# Exploring a nanobody interface, swap by swap

The target is an HTH deoR-type domain-containing protein from Pseudomonadota.

Target sequence: MLWYLGALHRAVDSAQHTLDAVLIKTRFWQRWSGTPINERQIKLLNRLLDGFDGQLTSSKWAAIAKCSPDTALRDINALIALGALRKTADGGRSTAYEIVR

Starting nanobody, numbered sequentially along the chain: QVQLVESGGGLVQAGGSLRLSCAASGSVFSILSVGWYRQAPGKERELVAAINFESGEIYYADSVKGRFTISRDNAKNTVYLQMNSLKPEDTAVYYCAALDRIYYRQYWGQGTQVTVSS

In silico complex, binder last:
């Protein structure tokens, strides 16, 4: 009895986390569906929405998108001004960015 | 809901200036950001300039840096695009768009034509 109820509770929690992630991603793209966003930006925003390890920096963006550092900064700065990304509060070695959920 | 009306377009000779206005009405307190876009015939709509109302961050496309200035007048609920040193390649329909965080929607104006003759 107790083991079966514990296993059921863990299954419900896992399903809830998966559902929350899908809802966040769906809501994000409903908000932005009418906005011209290039293929690099879509790729990187999806990486952030799917769970990104560590801090996103312009150098990581450039590496993932296979583009120049200047192109990465242009992609990022456009999204910040539009409201899809923001700078984190971290004062580390380089500026980090996060998605505006 | 937010309504946007662009104005200030027209015909101008190369080297000239125009100021576009994007007047917002309705639920204006919910606006997070405003972007100016342009679309030339046969081309994709491209972001020219944007201003974030929350952070104050401003973006300009490389093709217009140093020539175009985006600004905001809160008292009039209006965002401006000052366009100086205009070139024939700036010829396009210019649109403003506002992101509304309360309704999770982006609203577009109807556009204003800018034509720069050589």
């Amino acid at each position: 009895m107790l083991w079966y109820l514990g296993a059921l509770h863990r299954a419900v929690d896992s399903a809830q986390h998966t559902l929350d992630a899908v809802l966040i991603k769906t809501r994000f793209w409903q908000r932005w569906s009418g906005t011209p966003i290039n293929e690099r930006q879509i790729k990187l925003l999806n990486r952030l929405l799917d769970g990104f390890d560590g801090q996103l920096t312009s150098s990581k963006w450039a590496a993932i998108a296979k583009c120049s550092p200047d192109t990465a900064l242009r992609d990022i700065n456009a999204l910040i001004a539009l409201g899809a990304l923001r700078k984190t509060a971290d004062g580390g070695r380089s500026t980090a960015y996060e998605i505006v959920r | 809901q937010v309504q946007l009306v662009e104005s200030g377009g027209g015909l101008v000779q190369a080297g000239g200036s125009l100021r576009l206005s994007c007047a917002a009405s309705g639920s204006v307190f919910s606006i997070l950001s405003v972007g100016w876009y342009r679309q030339a015939p046969g081309k994709e709509r491209e972001l020219v300039a944007a201003i974030n109302f929350e952070s104050g961050e401003i973006y300009y496309a490389d093709s217009v840096k140093g020539r175009f200035t985006i600004s905001r007048d809160n008292a009039k609920n209006t965002v401006y695009l000052q366009m100086n040193s205009l070139k024939p390649e700036d010829t396009a329909v210019y649109y403003c768009a506002a992101l509304d965080r309360i309704y999770y929607r982006q609203y577009w104006g109807q556009g204003t034509q800018v034509t720069v003759s050589s």

All structures and binding effects here are computed predictions, not measurements.

## CDR1, CDR2 and the target's 77–83 stretch

Is the target predicted to be bound less tightly after p.Ser33Ile + p.Asn52Leu? The binder's Ser33, in CDR1, rests on target Leu82 and hydrogen-bonds to its backbone. Asn52, in CDR2, bonds to the backbone of target Ile80 and Ala81 and lies against Ala81.

Yes, far less tightly, the prediction says, and no reliable pose emerges. Neither new side chain can hydrogen-bond, which may leave the target's backbone without partners. The starting design remains the incumbent, the best so far.

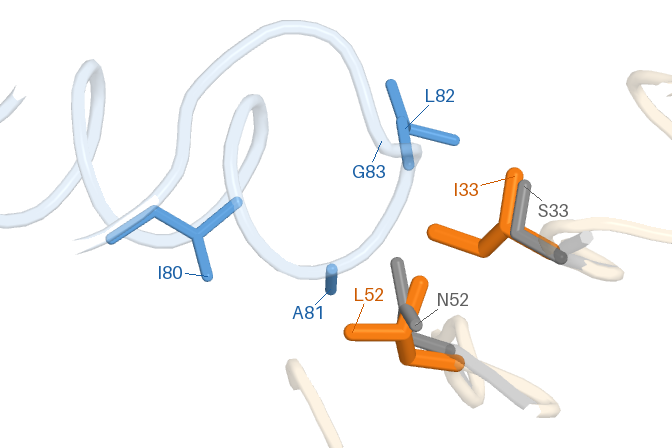
Asn52Leu and Ser33Ile on the incumbent's pose near target residues 80–83, with old side chains gray, new ones orange and the target blue. The close-ups each come from a single predicted structure, whose polar contacts are dashed; the text goes by what most predictions agree on, which may be fewer bonds.

Does p.Ser33Leu + p.Glu57Tyr reduce the computed affinity? Alongside Ser33, this mutant replaces CDR2's Glu57, which touches target Ile80 and forms a salt bridge with target Lys87.

Yes, predicted affinity falls sharply, and the binder cannot be placed with confidence. Leucine lacks serine's hydroxyl and tyrosine is much bulkier than glutamate, so either could be responsible.

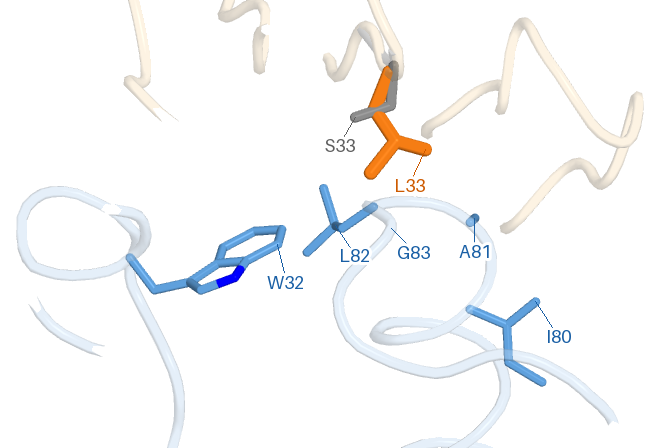
Ser33Leu on the incumbent's pose, near target Trp32 and Leu82.

Were the binder to carry p.Ser33Ile + p.Tyr59Arg, how would it fare? Ser33 is the partner of target Leu82, while Tyr59 in CDR2 lies against target Asn77 and Ala78.

Likely far worse than the incumbent, with no dependable model of the complex. Besides losing the serine, it trades a flat ring for a flexible, charged chain that may cover the helix poorly.

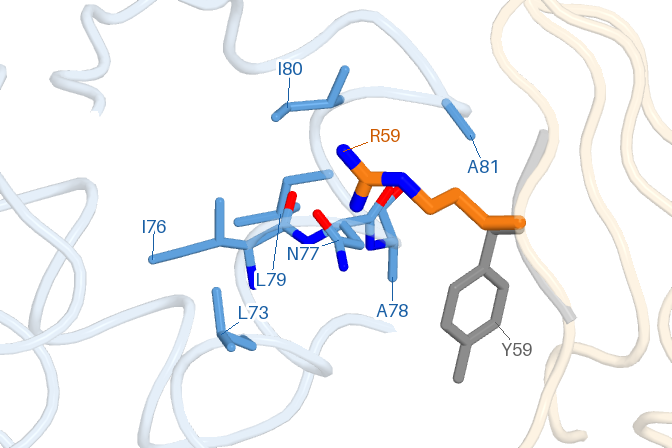
Tyr59Arg on the incumbent's pose, around target Asn77 and Ala78.

## CDR3 and its CDR1 and CDR2 neighbors

Does p.Ser33Phe + p.Leu99Phe weaken the predicted interaction? Leu99, in CDR3, sits against target Arg31 and Trp32, a second patch alongside Ser33's contact with Leu82.

Yes, the modelled interaction is much weaker and the pose uncertain. Two added rings may be more than the interface can accommodate, though this says little about phenylalanine at 99 alone.

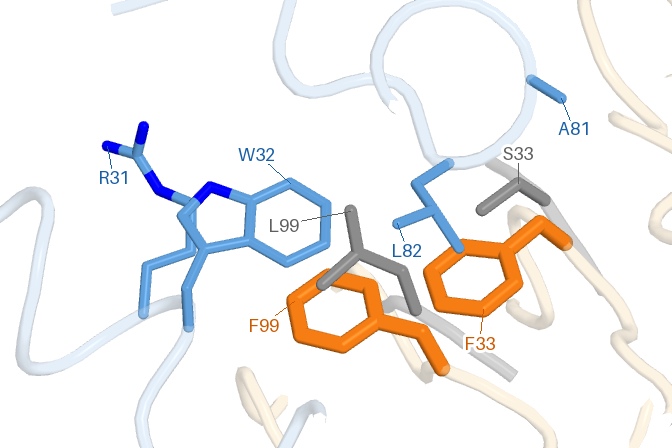
Leu99Phe and Ser33Phe with target Arg31, Trp32, Ala81 and Leu82.

What is the expected affinity change for p.Tyr59Ser + p.Gln106Tyr? Tyr59 covers target Asn77 and Ala78, and CDR3's Gln106 touches and hydrogen-bonds to Thr35 in a target loop.

A large predicted decrease, without a trustworthy pose. Serine would cover much less of the helix, while a ring at 106 may fit awkwardly beside the loop.

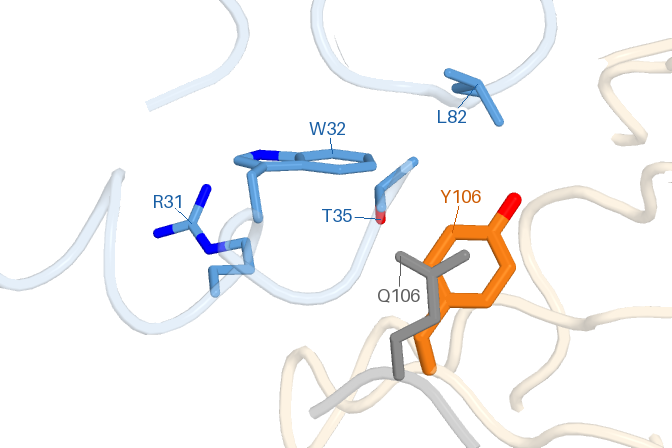
Gln106Tyr with target Arg31, Trp32, Thr35 and Leu82.

Is the target expected to be held less tightly after p.Ser33Tyr + p.Ile51Leu? Ser33 bonds to target Leu82, whereas CDR2's Ile51 only grazes target Ala81.

Yes, much less tightly in the prediction, which finds no convincing placement. The swap at 51 is conservative, so suspicion falls on 33. Tyrosine has a hydroxyl, but holds it much farther out than serine does.

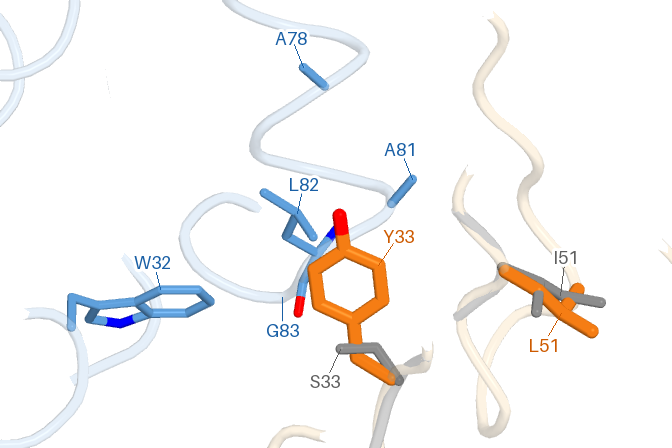
Ser33Tyr and Ile51Leu on the incumbent's pose, near target Ala81 and Leu82.

Does p.Ser33Ala + p.Asn52Ser lower the predicted affinity? These swaps shrink the two residues that hydrogen-bond to the backbone of target Ile80, Ala81 and Leu82.

Yes, computed affinity drops steeply and no clear pose is found. Crowding is an unlikely explanation here. Alanine has no hydroxyl and serine lacks asparagine's reach, suggesting that precisely placed polar groups matter.

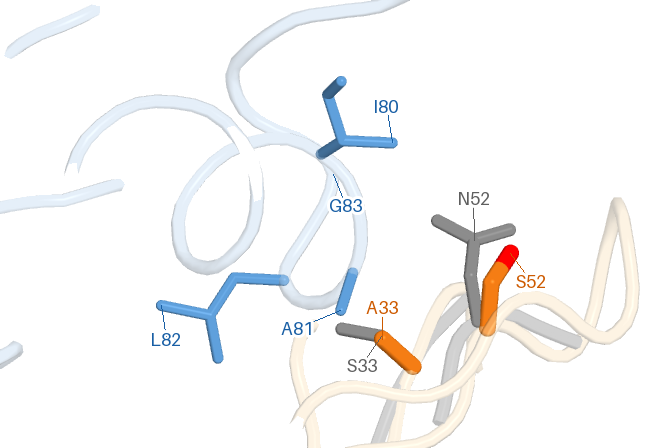
Asn52Ser and Ser33Ala on the incumbent's pose, beside target residues 80–83.

How would a binder carrying p.Tyr104Leu + p.Gln106Leu compare with the incumbent? In CDR3, Tyr104 leans on target Arg31, and Gln106 makes its hydrogen bond to target Thr35.

It is predicted to bind better. Leu104 keeps the Arg31 contact and adds a hydrogen bond to it through its own backbone, while Leu106 leaves Thr35 for target Trp32. The binder's Leu99 also reaches target Gly83, although framework Trp108 loses target Pro36.

Leucine plausibly suits tryptophan's ring and the hydrocarbon part of arginine, but neither swap can take sole credit. Both carry forward in the new incumbent.

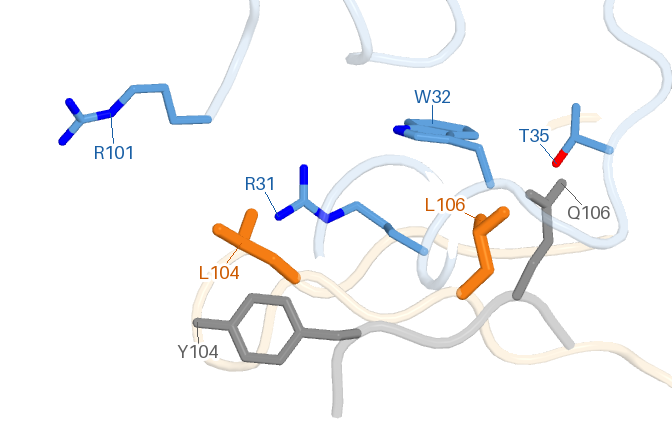
Gln106Leu and Tyr104Leu with target Arg31, Trp32, Thr35 and Arg101.

## Around target Ile80, Ala81 and Leu82

Does p.Leu32Ile + p.Ser33Phe weaken the modelled interaction? The binder's Leu32, in CDR1, just brushes target Gly83, next to Ser33's bond with Leu82.

Yes, it is predicted to weaken greatly, leaving the pose unresolved. Isoleucine is a modest change at a marginal contact, so the loss of serine seems the likelier cause.

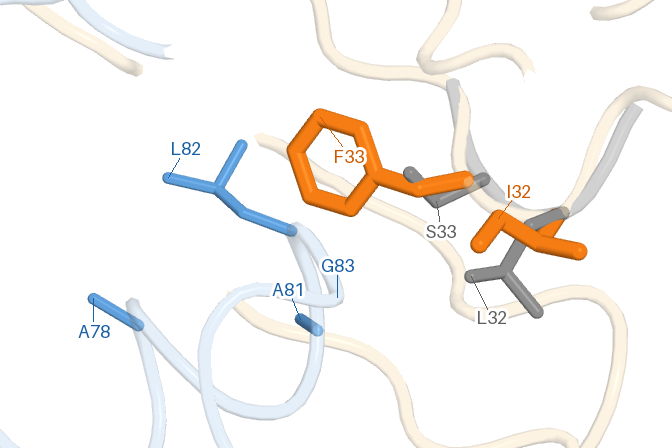
Ser33Phe and Leu32Ile on the incumbent's pose, near target Leu82 and Gly83.

What affinity change is expected for p.Ser30Arg + p.Glu57Val? Ser30 in CDR1 has no stable contact with the target, while Glu57 touches target Ile80 and pairs with Lys87.

A predicted increase. Val57 gives up the salt bridge but nestles against both Ile80 and Ala81, and Arg30 makes no lasting contact. A compact hydrophobic side chain may be worth more here than an exposed charge pair, though an indirect contribution from Arg30 cannot be excluded. This mutant becomes the incumbent, keeping both swaps.

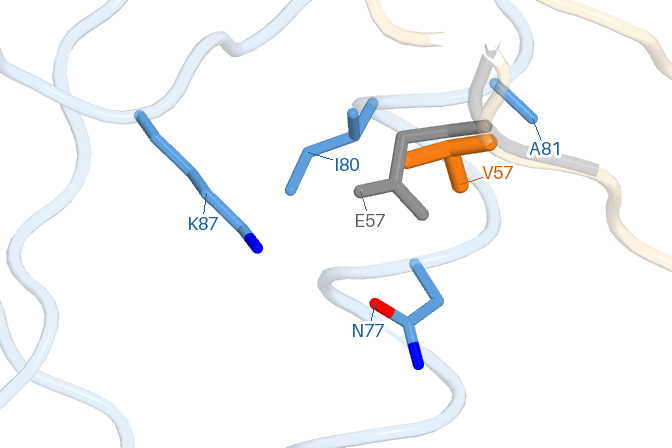
Glu57Val with target Asn77, Ile80, Ala81 and Lys87.

Will modelled binding be less tight after p.Ser33Asn + p.Tyr59Phe? Ser33 still bonds to target Leu82, and in this incumbent Tyr59 rests on target Ala78.

Yes, far less tight by prediction, with no credible pose. Asparagine is polar but may not match serine's short reach. Phenylalanine keeps the ring at 59 and drops the hydroxyl, and the two effects cannot be separated.

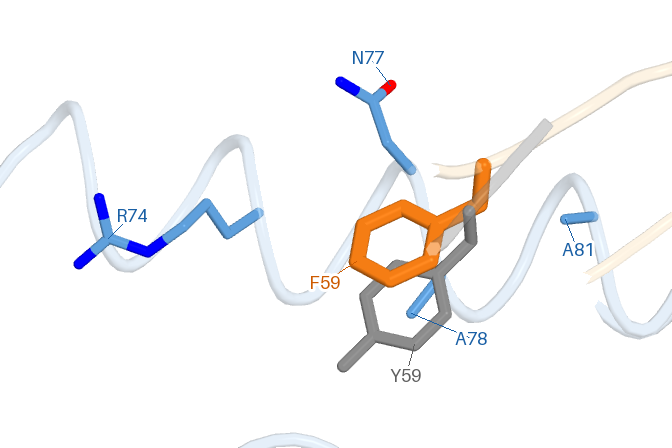
Tyr59Phe with target Arg74, Asn77, Ala78 and Ala81.

## Along CDR3 and across to CDR2

Does p.Tyr59Lys + p.Leu104His reduce the expected affinity? Tyr59 contacts target Ala78, while Leu104 lies against target Arg31 and Val100 and bonds to Arg31 through its backbone.

Yes, predicted affinity is much lower, and the model settles on no reliable arrangement. Lysine removes the ring from 59, and polar histidine may suit the Val100 contact less well than leucine.

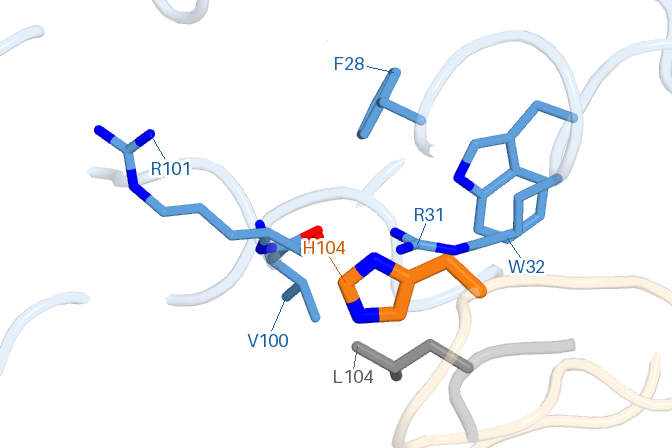
Leu104His on the incumbent's pose, near target Arg31 and Val100.

Were the binder to carry p.Arg101Lys + p.Tyr103Leu, how would it fare? Neither of these CDR3 residues has a persistent contact with the target.

Likely on par with the incumbent. The replacements stay clear of the target too, which probably explains the tolerance. Neither swap is kept.

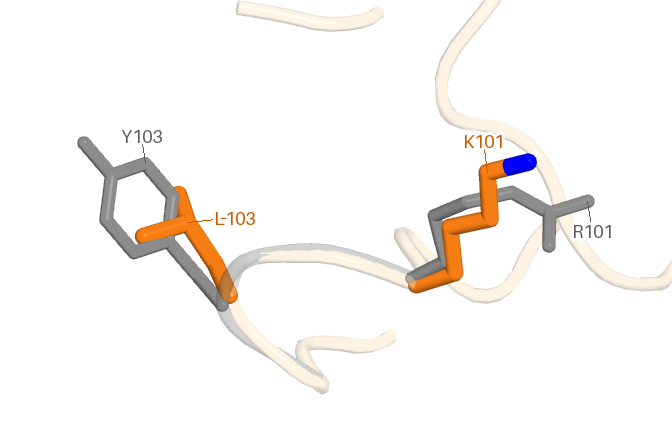
Tyr103Leu and Arg101Lys, with no target residue close enough to draw.

Does p.Ser55Thr + p.Leu106Phe weaken the computed interaction? Ser55 in CDR2 only skims target Ile80, and Leu106 sits against target Trp32.

Yes, and by a wide predicted margin. Thr55 has no regular contact, while Phe106 touches both Trp32 and Thr35. Elsewhere, binder Arg45 loses its hydrogen bond to the backbone of target Gly34, and binder Ala50 loses target Ala81. Asn52 loses its bond to the Ile80 backbone but gains one to that of Ala81, and binder Tyr59 and Asp62 pick up contact with target Arg74.

The larger ring may nudge the whole binder out of its preferred seat, though Thr55 could contribute. Extra local contact need not improve the interface as a whole.

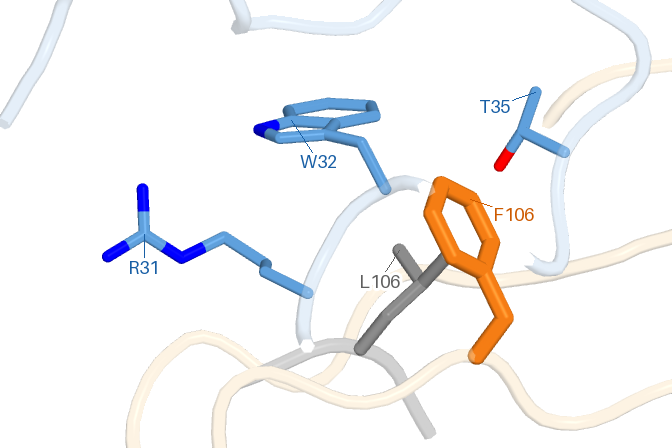
Leu106Phe with target Arg31, Trp32 and Thr35.

What is the expected affinity change for p.Tyr103Leu + p.Arg105Glu? Both positions are in CDR3, and neither engages the target consistently.

None to speak of in the prediction. Leu103 and Glu105 also stay out of contact, and binder Ala50 loses its touch on target Leu82 at no evident cost. Even a charge reversal seems tolerated away from the interface. The incumbent stays.

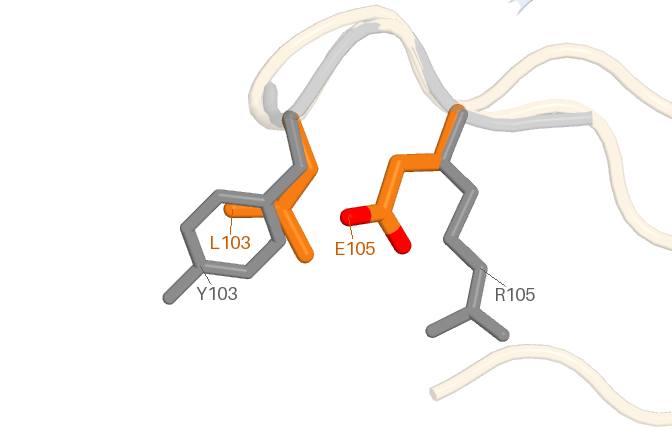
Tyr103Leu and Arg105Glu, with no target residue near enough to show.

## The target's backbone at 80–82

Is the target predicted to be bound less tightly after p.Leu32Ser + p.Asn52Gly? Binder Leu32 grazes target Gly83. Asn52 bonds to the backbone of target Ile80, lies against Ala81 and shares a backbone-to-backbone hydrogen bond with it.

Yes, the prediction is for much looser binding, with no secure pose. Glycine removes the amide and adds flexibility, which could unsettle even the backbone bond. Serine at 32 might also alter CDR1's shape.

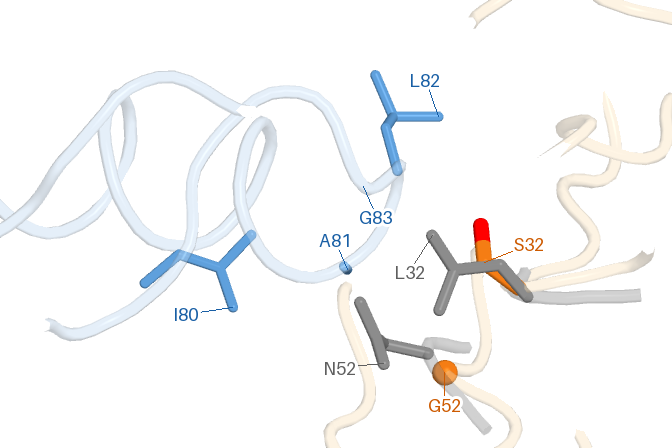
Asn52Gly and Leu32Ser on the incumbent's pose, beside target residues 80–83.

Does p.Asn52His + p.Tyr59Met reduce the modelled affinity? Asn52 bonds to target Ile80 and Ala81, and Tyr59 covers target Ala78.

Yes, expected affinity falls a long way, and the placement is uncertain. Histidine can hydrogen-bond, but probably not with asparagine's geometry, and methionine lacks tyrosine's flat face.

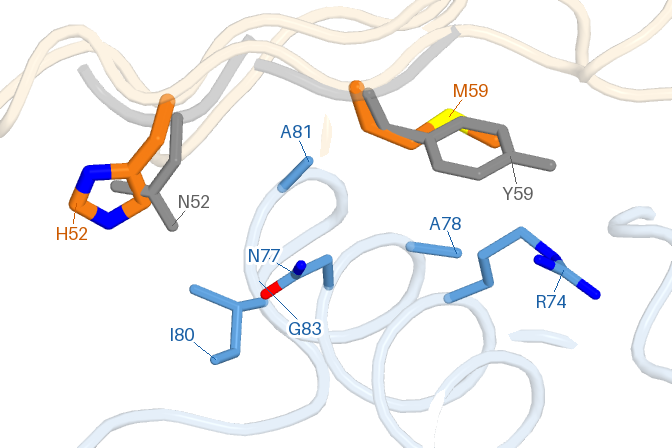
Tyr59Met and Asn52His on the incumbent's pose, near target Ala78, Ile80 and Ala81.

How would the binder fare with p.Ser33Arg + p.Ser55Thr? Ser33 bonds to the backbone of target Leu82, while Ser55 has only a glancing contact with target Ile80.

Likely far worse than the incumbent, with no believable pose. Arginine seems too long to reproduce serine's close bond. However, Thr55 now appears in two poorly ranked mutants, so it cannot be assumed harmless.

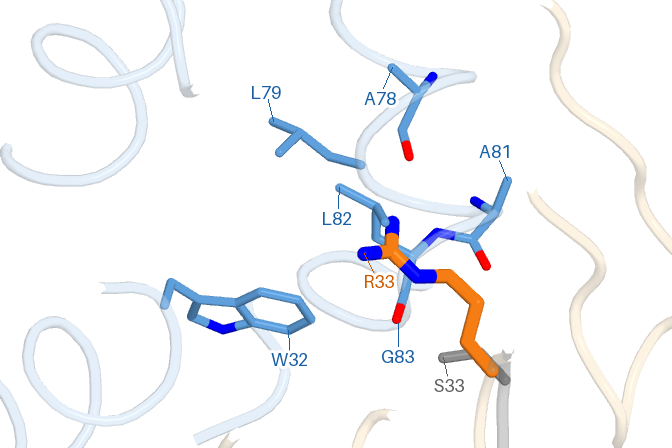
Ser33Arg on the incumbent's pose, near target Trp32, Ala81 and Leu82.

## What the target asks of a binder

The best design carries p.Ser30Arg + p.Glu57Val + p.Tyr104Leu + p.Gln106Leu. It is predicted to bind far better than the start, and its interface is modelled with confidence.

Its sequence: QVQLVESGGGLVQAGGSLRLSCAASGSVFRILSVGWYRQAPGKERELVAAINFESGVIYYADSVKGRFTISRDNAKNTVYLQMNSLKPEDTAVYYCAALDRIYLRLYWGQGTQVTVSS

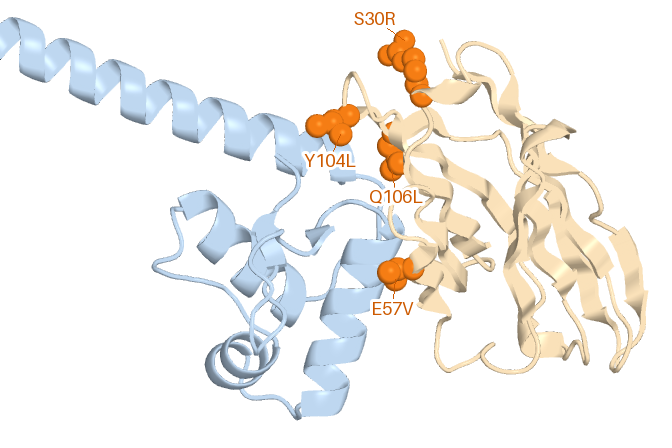
The final complex, with the target pale blue, the binder pale orange and side chains that differ from the start as orange spheres.

Around target residues 78–82, the predictions favor short polar side chains that meet the backbone, surrounded by close packing. On the binder, that means Ser33 for Leu82 and Asn52 for Ile80 and Ala81, supported by Leu47, Ala50, a compact hydrophobic Val57 and Tyr59 over Ala78. Every mutant that changed 33, 52 or 59 ranked far worse, although each carried two swaps, so no single position's importance is isolated.

At target Arg31 and Trp32, the predictions favor medium-sized aliphatic side chains, namely leucines at binder positions 99, 104 and 106. The framework completes the interface, with Tyr37, Arg45 and Trp108 against the target's Gly34–Pro36 loop and Asp62 forming a salt bridge with target Arg74.

Binder positions 101, 103 and 105 tolerate the swaps tried, and the salt bridge to target Lys87 appears dispensable. The predictions argue for leaving Ser33, Asn52 and Tyr59 alone and, more tentatively, for avoiding threonine at 55 and rings in place of the three CDR3 leucines.